The binder covered a mixed surface on a DUF1273 domain-containing protein from Bacillota: exposed strand edges, the loops beside them and the side of a helix, with hydrophobic and aromatic side chains set among charged ones. The binder itself was an 82-residue minibinder that met this surface with two helices. Every structure and every change in binding described here came from computation, and none was measured.

Target sequence: MTITFCGHSNFSFDNTIKQKLKKLLLQEIRKNPACKFYLGGYGDFDSLCLNILKEIKADFPTIELLFITPYLNDNYSKLETAKLYYDGIIYPPLENVPRRFCILKRNEWMVDEADLVIAFVKYSWGGAAKTLEYVKRKKVKFFNLAELH

Starting binder: SEKAKKKLTKALQDKYERSYKMFKPQIPDLKKRIKKTAEKAKGGDKDEIKKLKNLQRFLKIVKEKKPQQLGKIKKQIEKAKQ

Each step made one or more replacements in the binder and was compared with the running best, which at first was the starting design.

## Step 1: R18Y

R18, on the binder's first helix, rested against the target's A34 and hydrogen-bonded to the backbone of its T62. Replacing it with tyrosine was predicted to be harmless, and the starting design stayed in place. The ring leaned on T62 without the hydrogen bond, so packing may have made up for the lost polar contact.

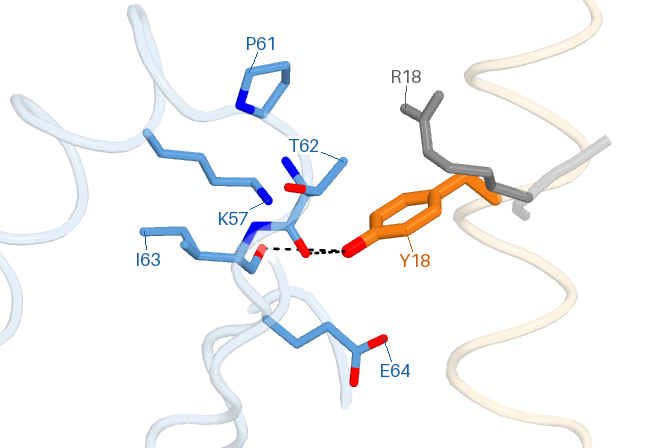
R18Y near target P61, T62 and E64, with the old binder laid onto the new pose, the old side chain gray, the new one orange and target residues blue. Each close-up shows one of several predicted models, with close polar atoms joined by dashes; only those that persist from model to model count as bonds in the text.

## Step 2: K15Q/I61V

The binder's K15 hydrogen-bonded to the backbone of target P61 and touched T62, close to the like charge of K57. Its I61, on the second helix, lay against target Y76. The pair of replacements was neutral in the calculation and was not kept. Q15 packed against target T62 and E64, and V61 against K83. Relief from charge repulsion perhaps offset the missing hydrogen bond.

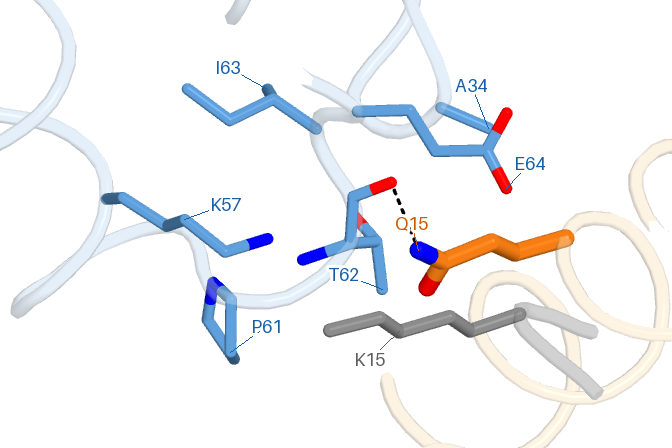
K15Q beside target K57, P61, T62 and E64.

## Step 3: R33E

The binder's R33 hydrogen-bonded to the backbone of target Y91 and P92, touched P93 and formed a salt bridge with E95. Glutamate here was predicted to be very harmful, and the model could no longer place the binder with confidence. A carboxylate cannot donate hydrogen bonds to backbone carbonyls and would repel E95, which probably explained the loss.

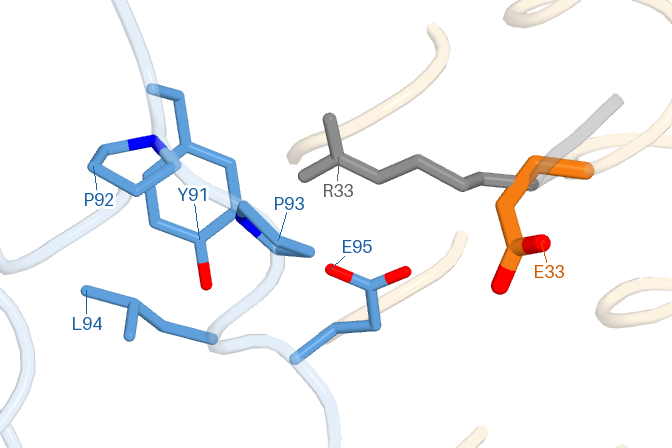
R33E beside target Y91, P92, P93 and E95, with the variant laid onto the earlier design's pose.

## Step 4: K66F

K66, on the binder's second helix, had no lasting contact with the target. With phenylalanine there, the binder was far more likely to bind, by the model, and this became the running best.

F66 had no steady contact either, but other residues shifted. The binder's F23 met target G88, its K51 hydrogen-bonded to the backbone of E95, and its I61 moved from Y76 to K83, while its Q69 lost a bond to the backbone of D87. The ring may have improved packing within the binder and so changed how the helices sat on the target.

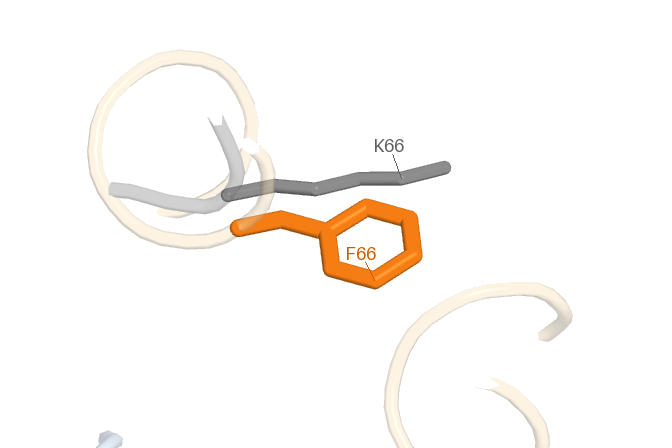
K66F, with no target residue close enough to be drawn.

## Step 5: Q26N

In the running best, the binder's Q26 only grazed target I89 and I90, although in the starting design it had hydrogen-bonded to the I89 backbone. Shortening it to asparagine was strongly disfavored by the calculation, which found no reliable binding arrangement. The shorter amide may have been unable to reach the strand edge, and asparagine also suits helices less well.

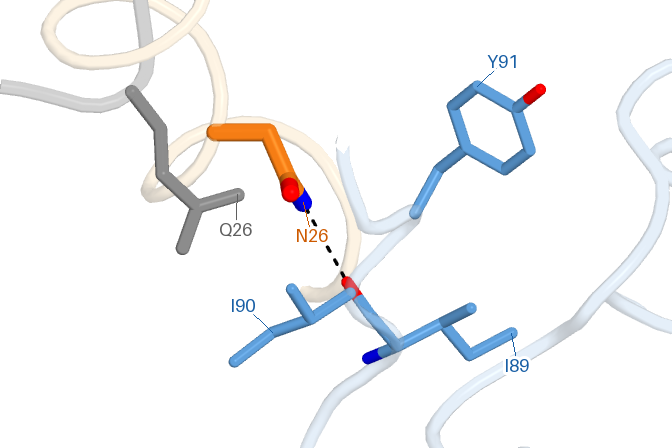
Q26N next to target I89, I90 and Y91.

## Step 6: K31E

K31 sat on the binder's first helix without any regular partner on the target. Reversing its charge was predicted to be deleterious. E31 also stayed clear of the target, so the contacts did not explain the result. A longer-range electrostatic effect was possible, given the acidic residues on this surface.

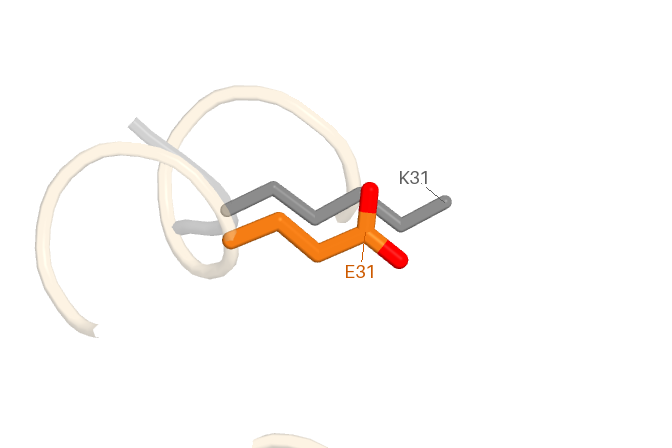
K31E, with no target residue near enough to show.

## Step 7: K15R/R33S

The binder's K15 now hydrogen-bonded to the backbone of target P61 and I63 and packed against T62 and E64, while its R33 held the loop from Y91 to E95. The double replacement left the binder much less likely to bind, by the model. It settled in a different position, where neither new residue engaged the target consistently. After step 3, losing R33 was a plausible cause, but K15R may have contributed.

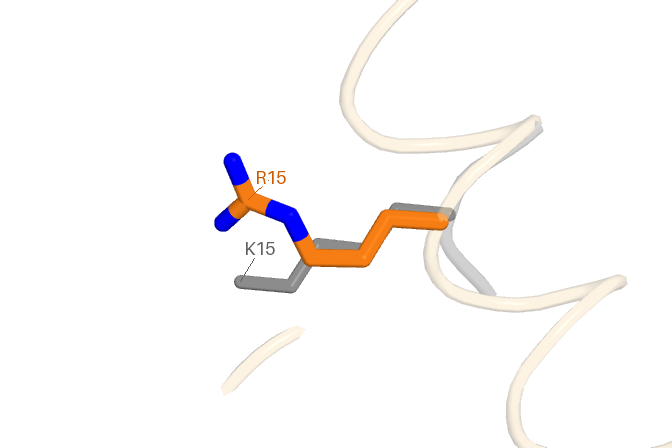
K15R, with the old binder laid onto the new pose and no target residue within drawing distance.

## Step 8: S19T

S19, on the binder's first helix, hydrogen-bonded to the target's E64. The calculation disfavored threonine in its place. T19 kept the same bond, so the contacts offered no explanation. Threonine branches next to the backbone and may have fitted this stretch of helix less comfortably.

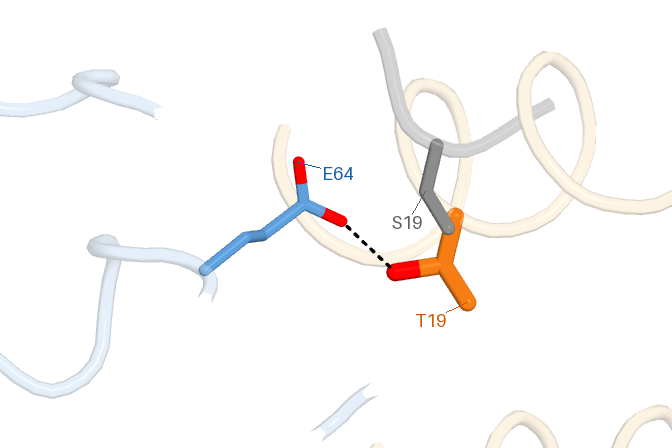
S19T beside target E64.

## Step 9: K15Y

This step returned to the binder's K15 and its contacts along target P61 to E64. Tyrosine was predicted to be highly deleterious. Y15 ended up against target K83, in another part of the site, and the binder's A11 and L12 lost touch with T62. Since glutamine had been tolerated in step 2, the bulky, rigid ring was a likelier problem than the missing charge.

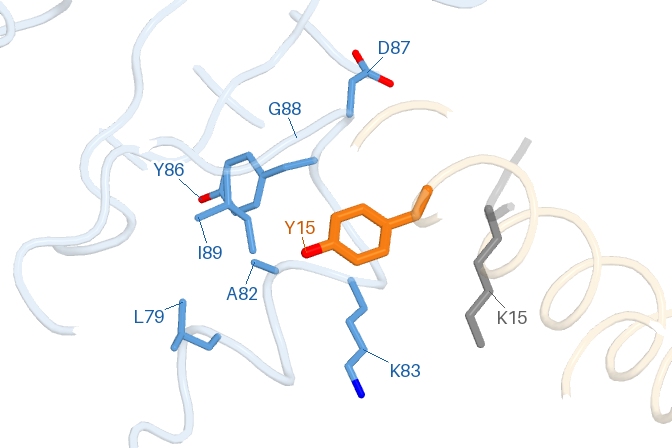
Y15 of K15Y near target K83, Y86 and D87, with the old binder laid onto the new pose.

## Step 10: P28A/K72A

Neither P28, in the binder's first helix, nor K72, in its second, made steady contact with the target. Replacing both with alanine was predicted to be very helpful, and the variant became the running best, with K66F retained.

The alanines also stayed off the target. However, the binder's K15 gained a salt bridge with target D87, its R18 hydrogen-bonded to the T62 backbone, and its L12 moved from T62 to P61. Binder A11 left T62, and S19 gave up its bond to target E64. Proline disrupts helices and alanine favors them, so a more regular first helix was a reasonable explanation, although neither replacement was tried alone.

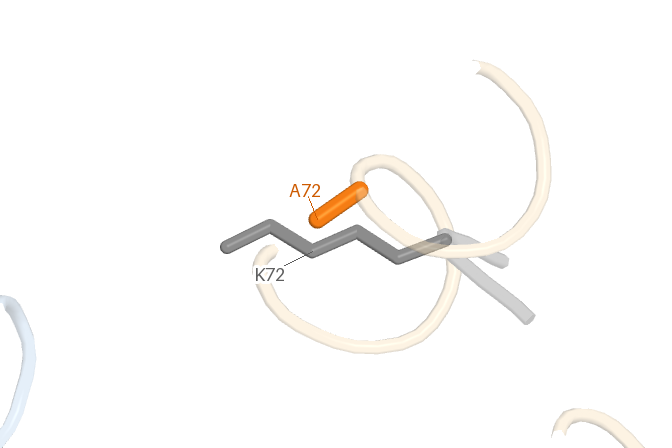
K72A, with no target residue close enough to appear.

## Step 11: L8F/E64N

The binder's L8 brushed target P61 and T62. Its E64 formed a salt bridge with target K83, while lying near the like charge of E80. Together, the replacements were strongly disfavored by the calculation. Neither new residue held a contact, and the binder's L12 left target P61, its R18 lost a salt bridge with target E64, and its L55 left L72. Either the lost pairing with K83 or the added bulk at position 8 could have unsettled the fit.

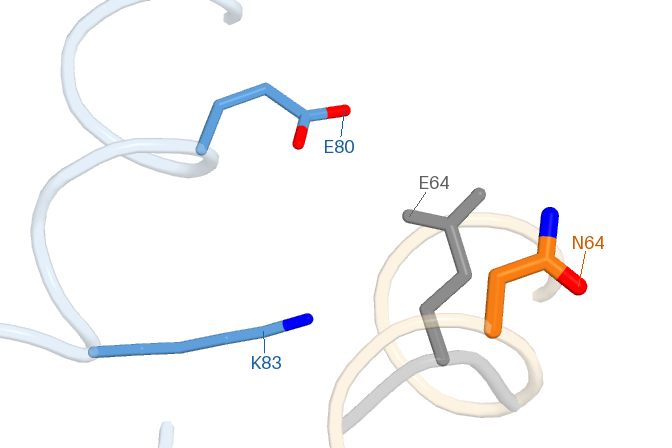
The binder's E64N near target E80 and K83.

## Step 12: Q26M/F58M

The binder's Q26 hydrogen-bonded to the backbone of target I89, and its F58 sat in a hydrophobic patch formed by L72, I89, I90 and Y91. By the model, the version with both methionines was far less likely to bind. The binder docked differently, with M26 against target L72 and I89 and M58 against L72, Y91 and E95. Removing both a backbone bond and a rigid ring probably loosened what had held it in register.

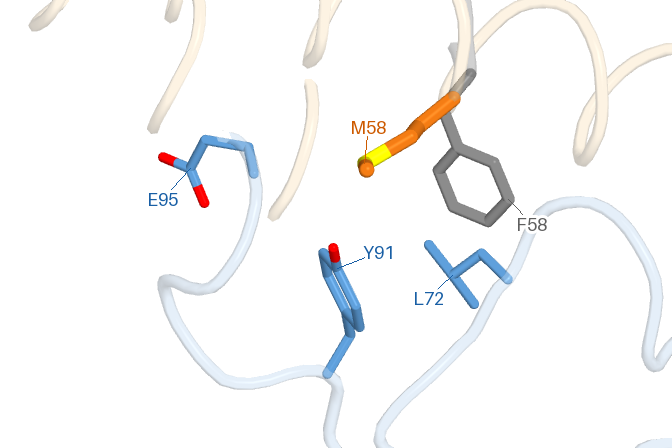
F58M near target L72, Y91 and E95, with the old binder laid onto the new pose.

## Step 13: F58M/Q76I

Here the binder's F58, in that same patch, was replaced along with Q76, which made only glancing contact with target P61. The combination was predicted to be very harmful. M58 touched the same residues as phenylalanine had, and I76 had no steady partner. Some contacts appeared elsewhere, but the binder's K15 lost its salt bridge with target D87 and its R18 lost the bond to T62. Flexible methionine may have filled the patch less well than a flat ring, though Q76I could have shared the blame.

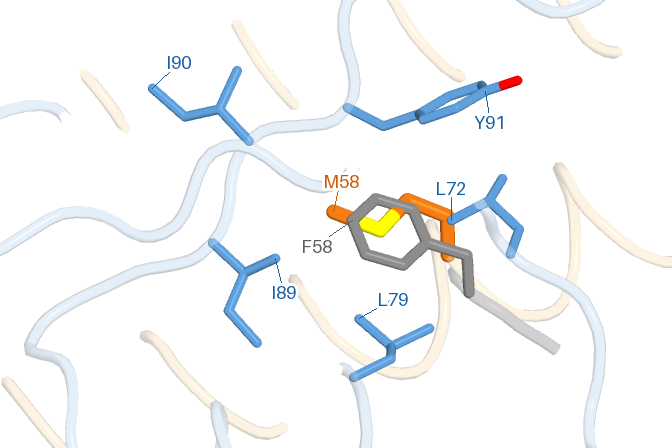
F58M among target L72, L79, I89, I90 and Y91.

## Step 14: I61L/A72K

The binder's I61 packed against Y76, L79 and K83 on the target helix, while its A72 stayed off the target. Leucine at 61 with lysine restored at 72 was predicted to be neutral, and the running best stood. L61 kept the same partners, as suited a side chain of similar size and chemistry, and K72 just reached target L84. The binder's R57 also hydrogen-bonded to the backbone of target L72.

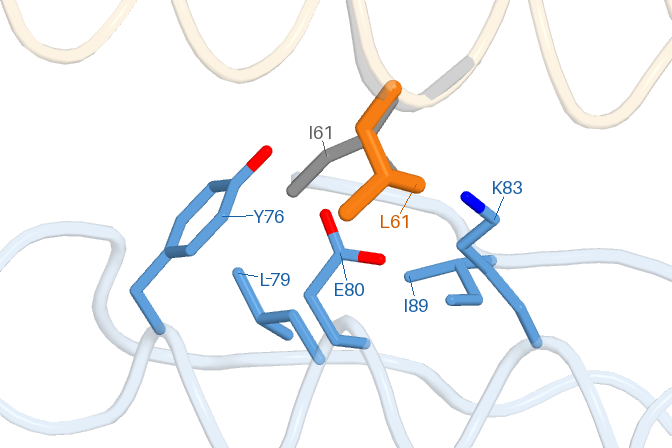
I61L against target Y76, L79 and K83.

## Step 15: I61L

The same replacement of the binder's I61, facing target Y76, L79 and K83, was then made alone. It was predicted to be harmless and was not carried forward. L61 touched L79 and K83 but not Y76, and binder R57 again bonded to the backbone of target L72. Because the outcome was similar with alanine or lysine at 72, P28A seemed the likelier source of the gain in step 10.

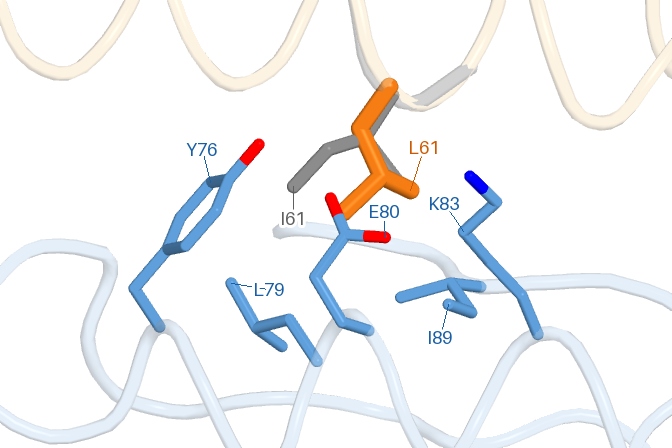
I61L on its own, near target Y76, L79 and K83.

## Step 16: L12V/F58S

The binder's L12 rested on target P61, and its F58 on L72, I89, I90 and Y91. Shrinking both was predicted to be highly deleterious, and no dependable complex emerged. A small, polar serine would have left much of the hydrophobic patch uncovered. That was the likelier cause, although valine's shorter reach may have mattered too.

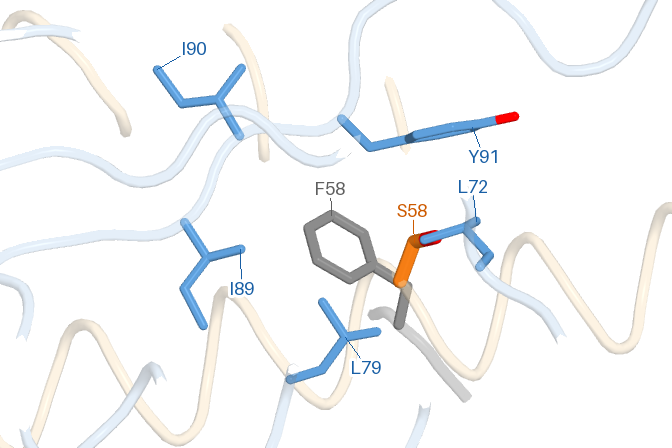
F58S facing target L72, I89, I90 and Y91, with the variant laid onto the earlier design's pose.

## Step 17: R18F/Q76M

The binder's R18 touched target A34, hydrogen-bonded to the T62 backbone and formed a salt bridge with E64, while its Q76 skimmed P61. The calculation disfavored the pair of replacements. F18 packed against target K36, E64 and L66, the binder's M22 lost its hold on L66, and M76 still only skimmed P61. Tyrosine had been tolerated at 18 in the starting design, so any cost of phenylalanine may have reflected its lack of a polar group or the salt bridge that R18 had since gained.

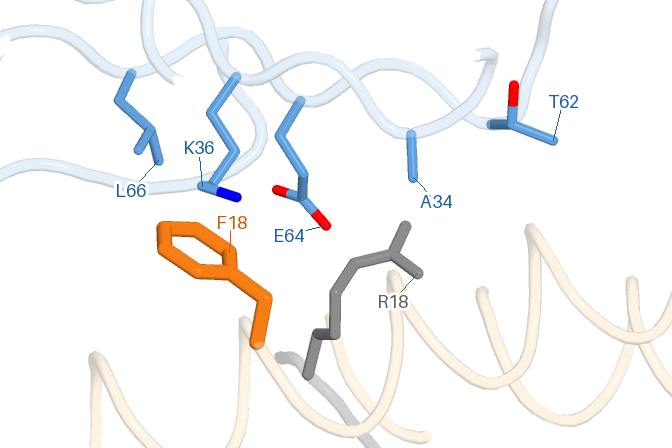
R18F among target A34, K36, T62, E64 and L66.

## Step 18: R33L/K65M

The binder's R33 gripped the backbone of target Y91 and P92 and paired with E95. Its K65 hydrogen-bonded to the backbone of K83 and Y86 and lay against D87. With both replaced, the binder was less likely to bind, by the model. L33 had no settled contact, and M65 packed against target K83, G88 and I89. Neither side chain can donate a hydrogen bond, and the new packing apparently did not make up the difference.

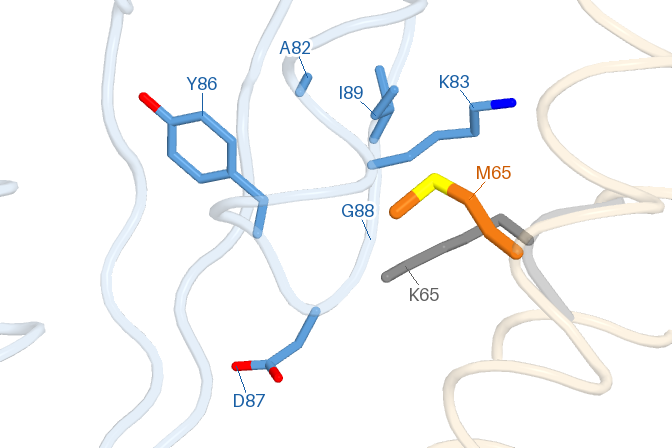
K65M near target K83, Y86, D87, G88 and I89.

## Step 19: R33M/L55V

The binder's R33, with its bonds to target Y91, P92 and E95, was replaced along with L55, which packed against L72, Y91 and E95. This was predicted to be very harmful. The binder took up another position, with M33 on target G88 and V55 on I90. Both residues had held the same region of the target, so changing them together probably released that end of the interface.

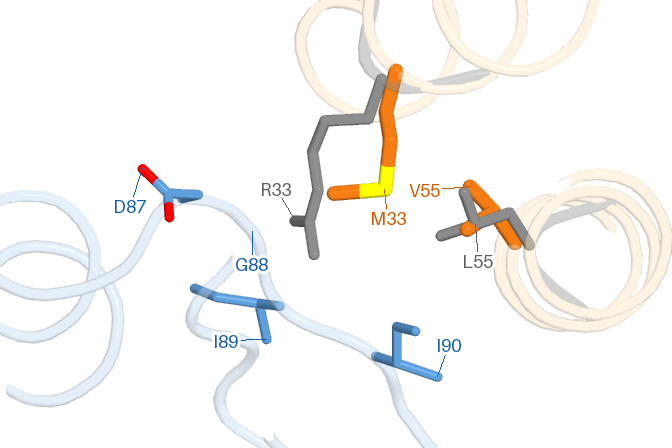
R33M/L55V near target D87, G88, I89 and I90, with the old binder laid onto the new pose.

## What this target wanted

The best design overall came from step 10 and carried P28A/K66F/K72A. It was predicted to be far more likely to bind than the starting design, with a confidently modelled interface.

Final binder: SEKAKKKLTKALQDKYERSYKMFKPQIADLKKRIKKTAEKAKGGDKDEIKKLKNLQRFLKIVKEKFPQQLGAIKKQIEKAKQ

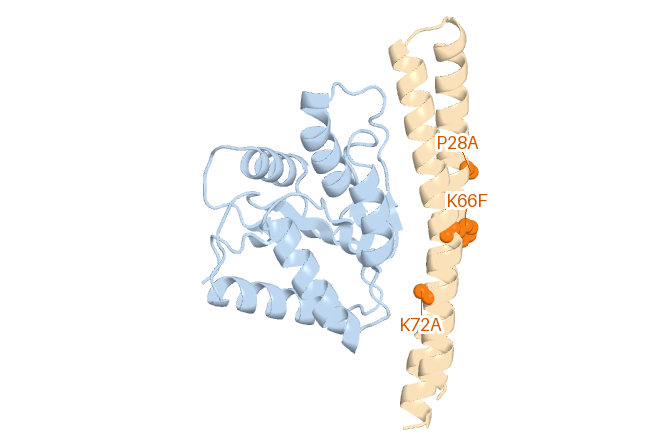
The final complex, with the target pale blue, the binder pale orange and the side chains that differ from the start as orange spheres.

The predictions favored a hydrophobic center, with the binder's F58 and L55 over the target patch formed by L72 and I89 to Y91. Every variant without the ring at 58 fared far worse, though each carried a second replacement. Binder position 61, against the target helix, accepted isoleucine or leucine, and valine in an early pairing.

Around that center, the calculation favored long polar side chains able to reach the target's backbone. The clearest cases were binder R33, at the loop from Y91 to E95, and Q26, at I89. Binder K15 and R18 held the stretch from target P61 to E64, and both had tolerated a polar substitute in the starting design. Binder E64 and K65 engaged the region from target K83 to D87, though they were only tested alongside other replacements.

The single replacements to avoid, by the model, were an acid at binder position 31 or 33, a shorter amide at 26, threonine at 19 and tyrosine at 15. The predicted gains all came from positions without steady target contact. The calculation thus favored keeping the interface side chains and improving the helices behind them, with phenylalanine at 66 and, most plausibly, alanine in place of the proline at 28.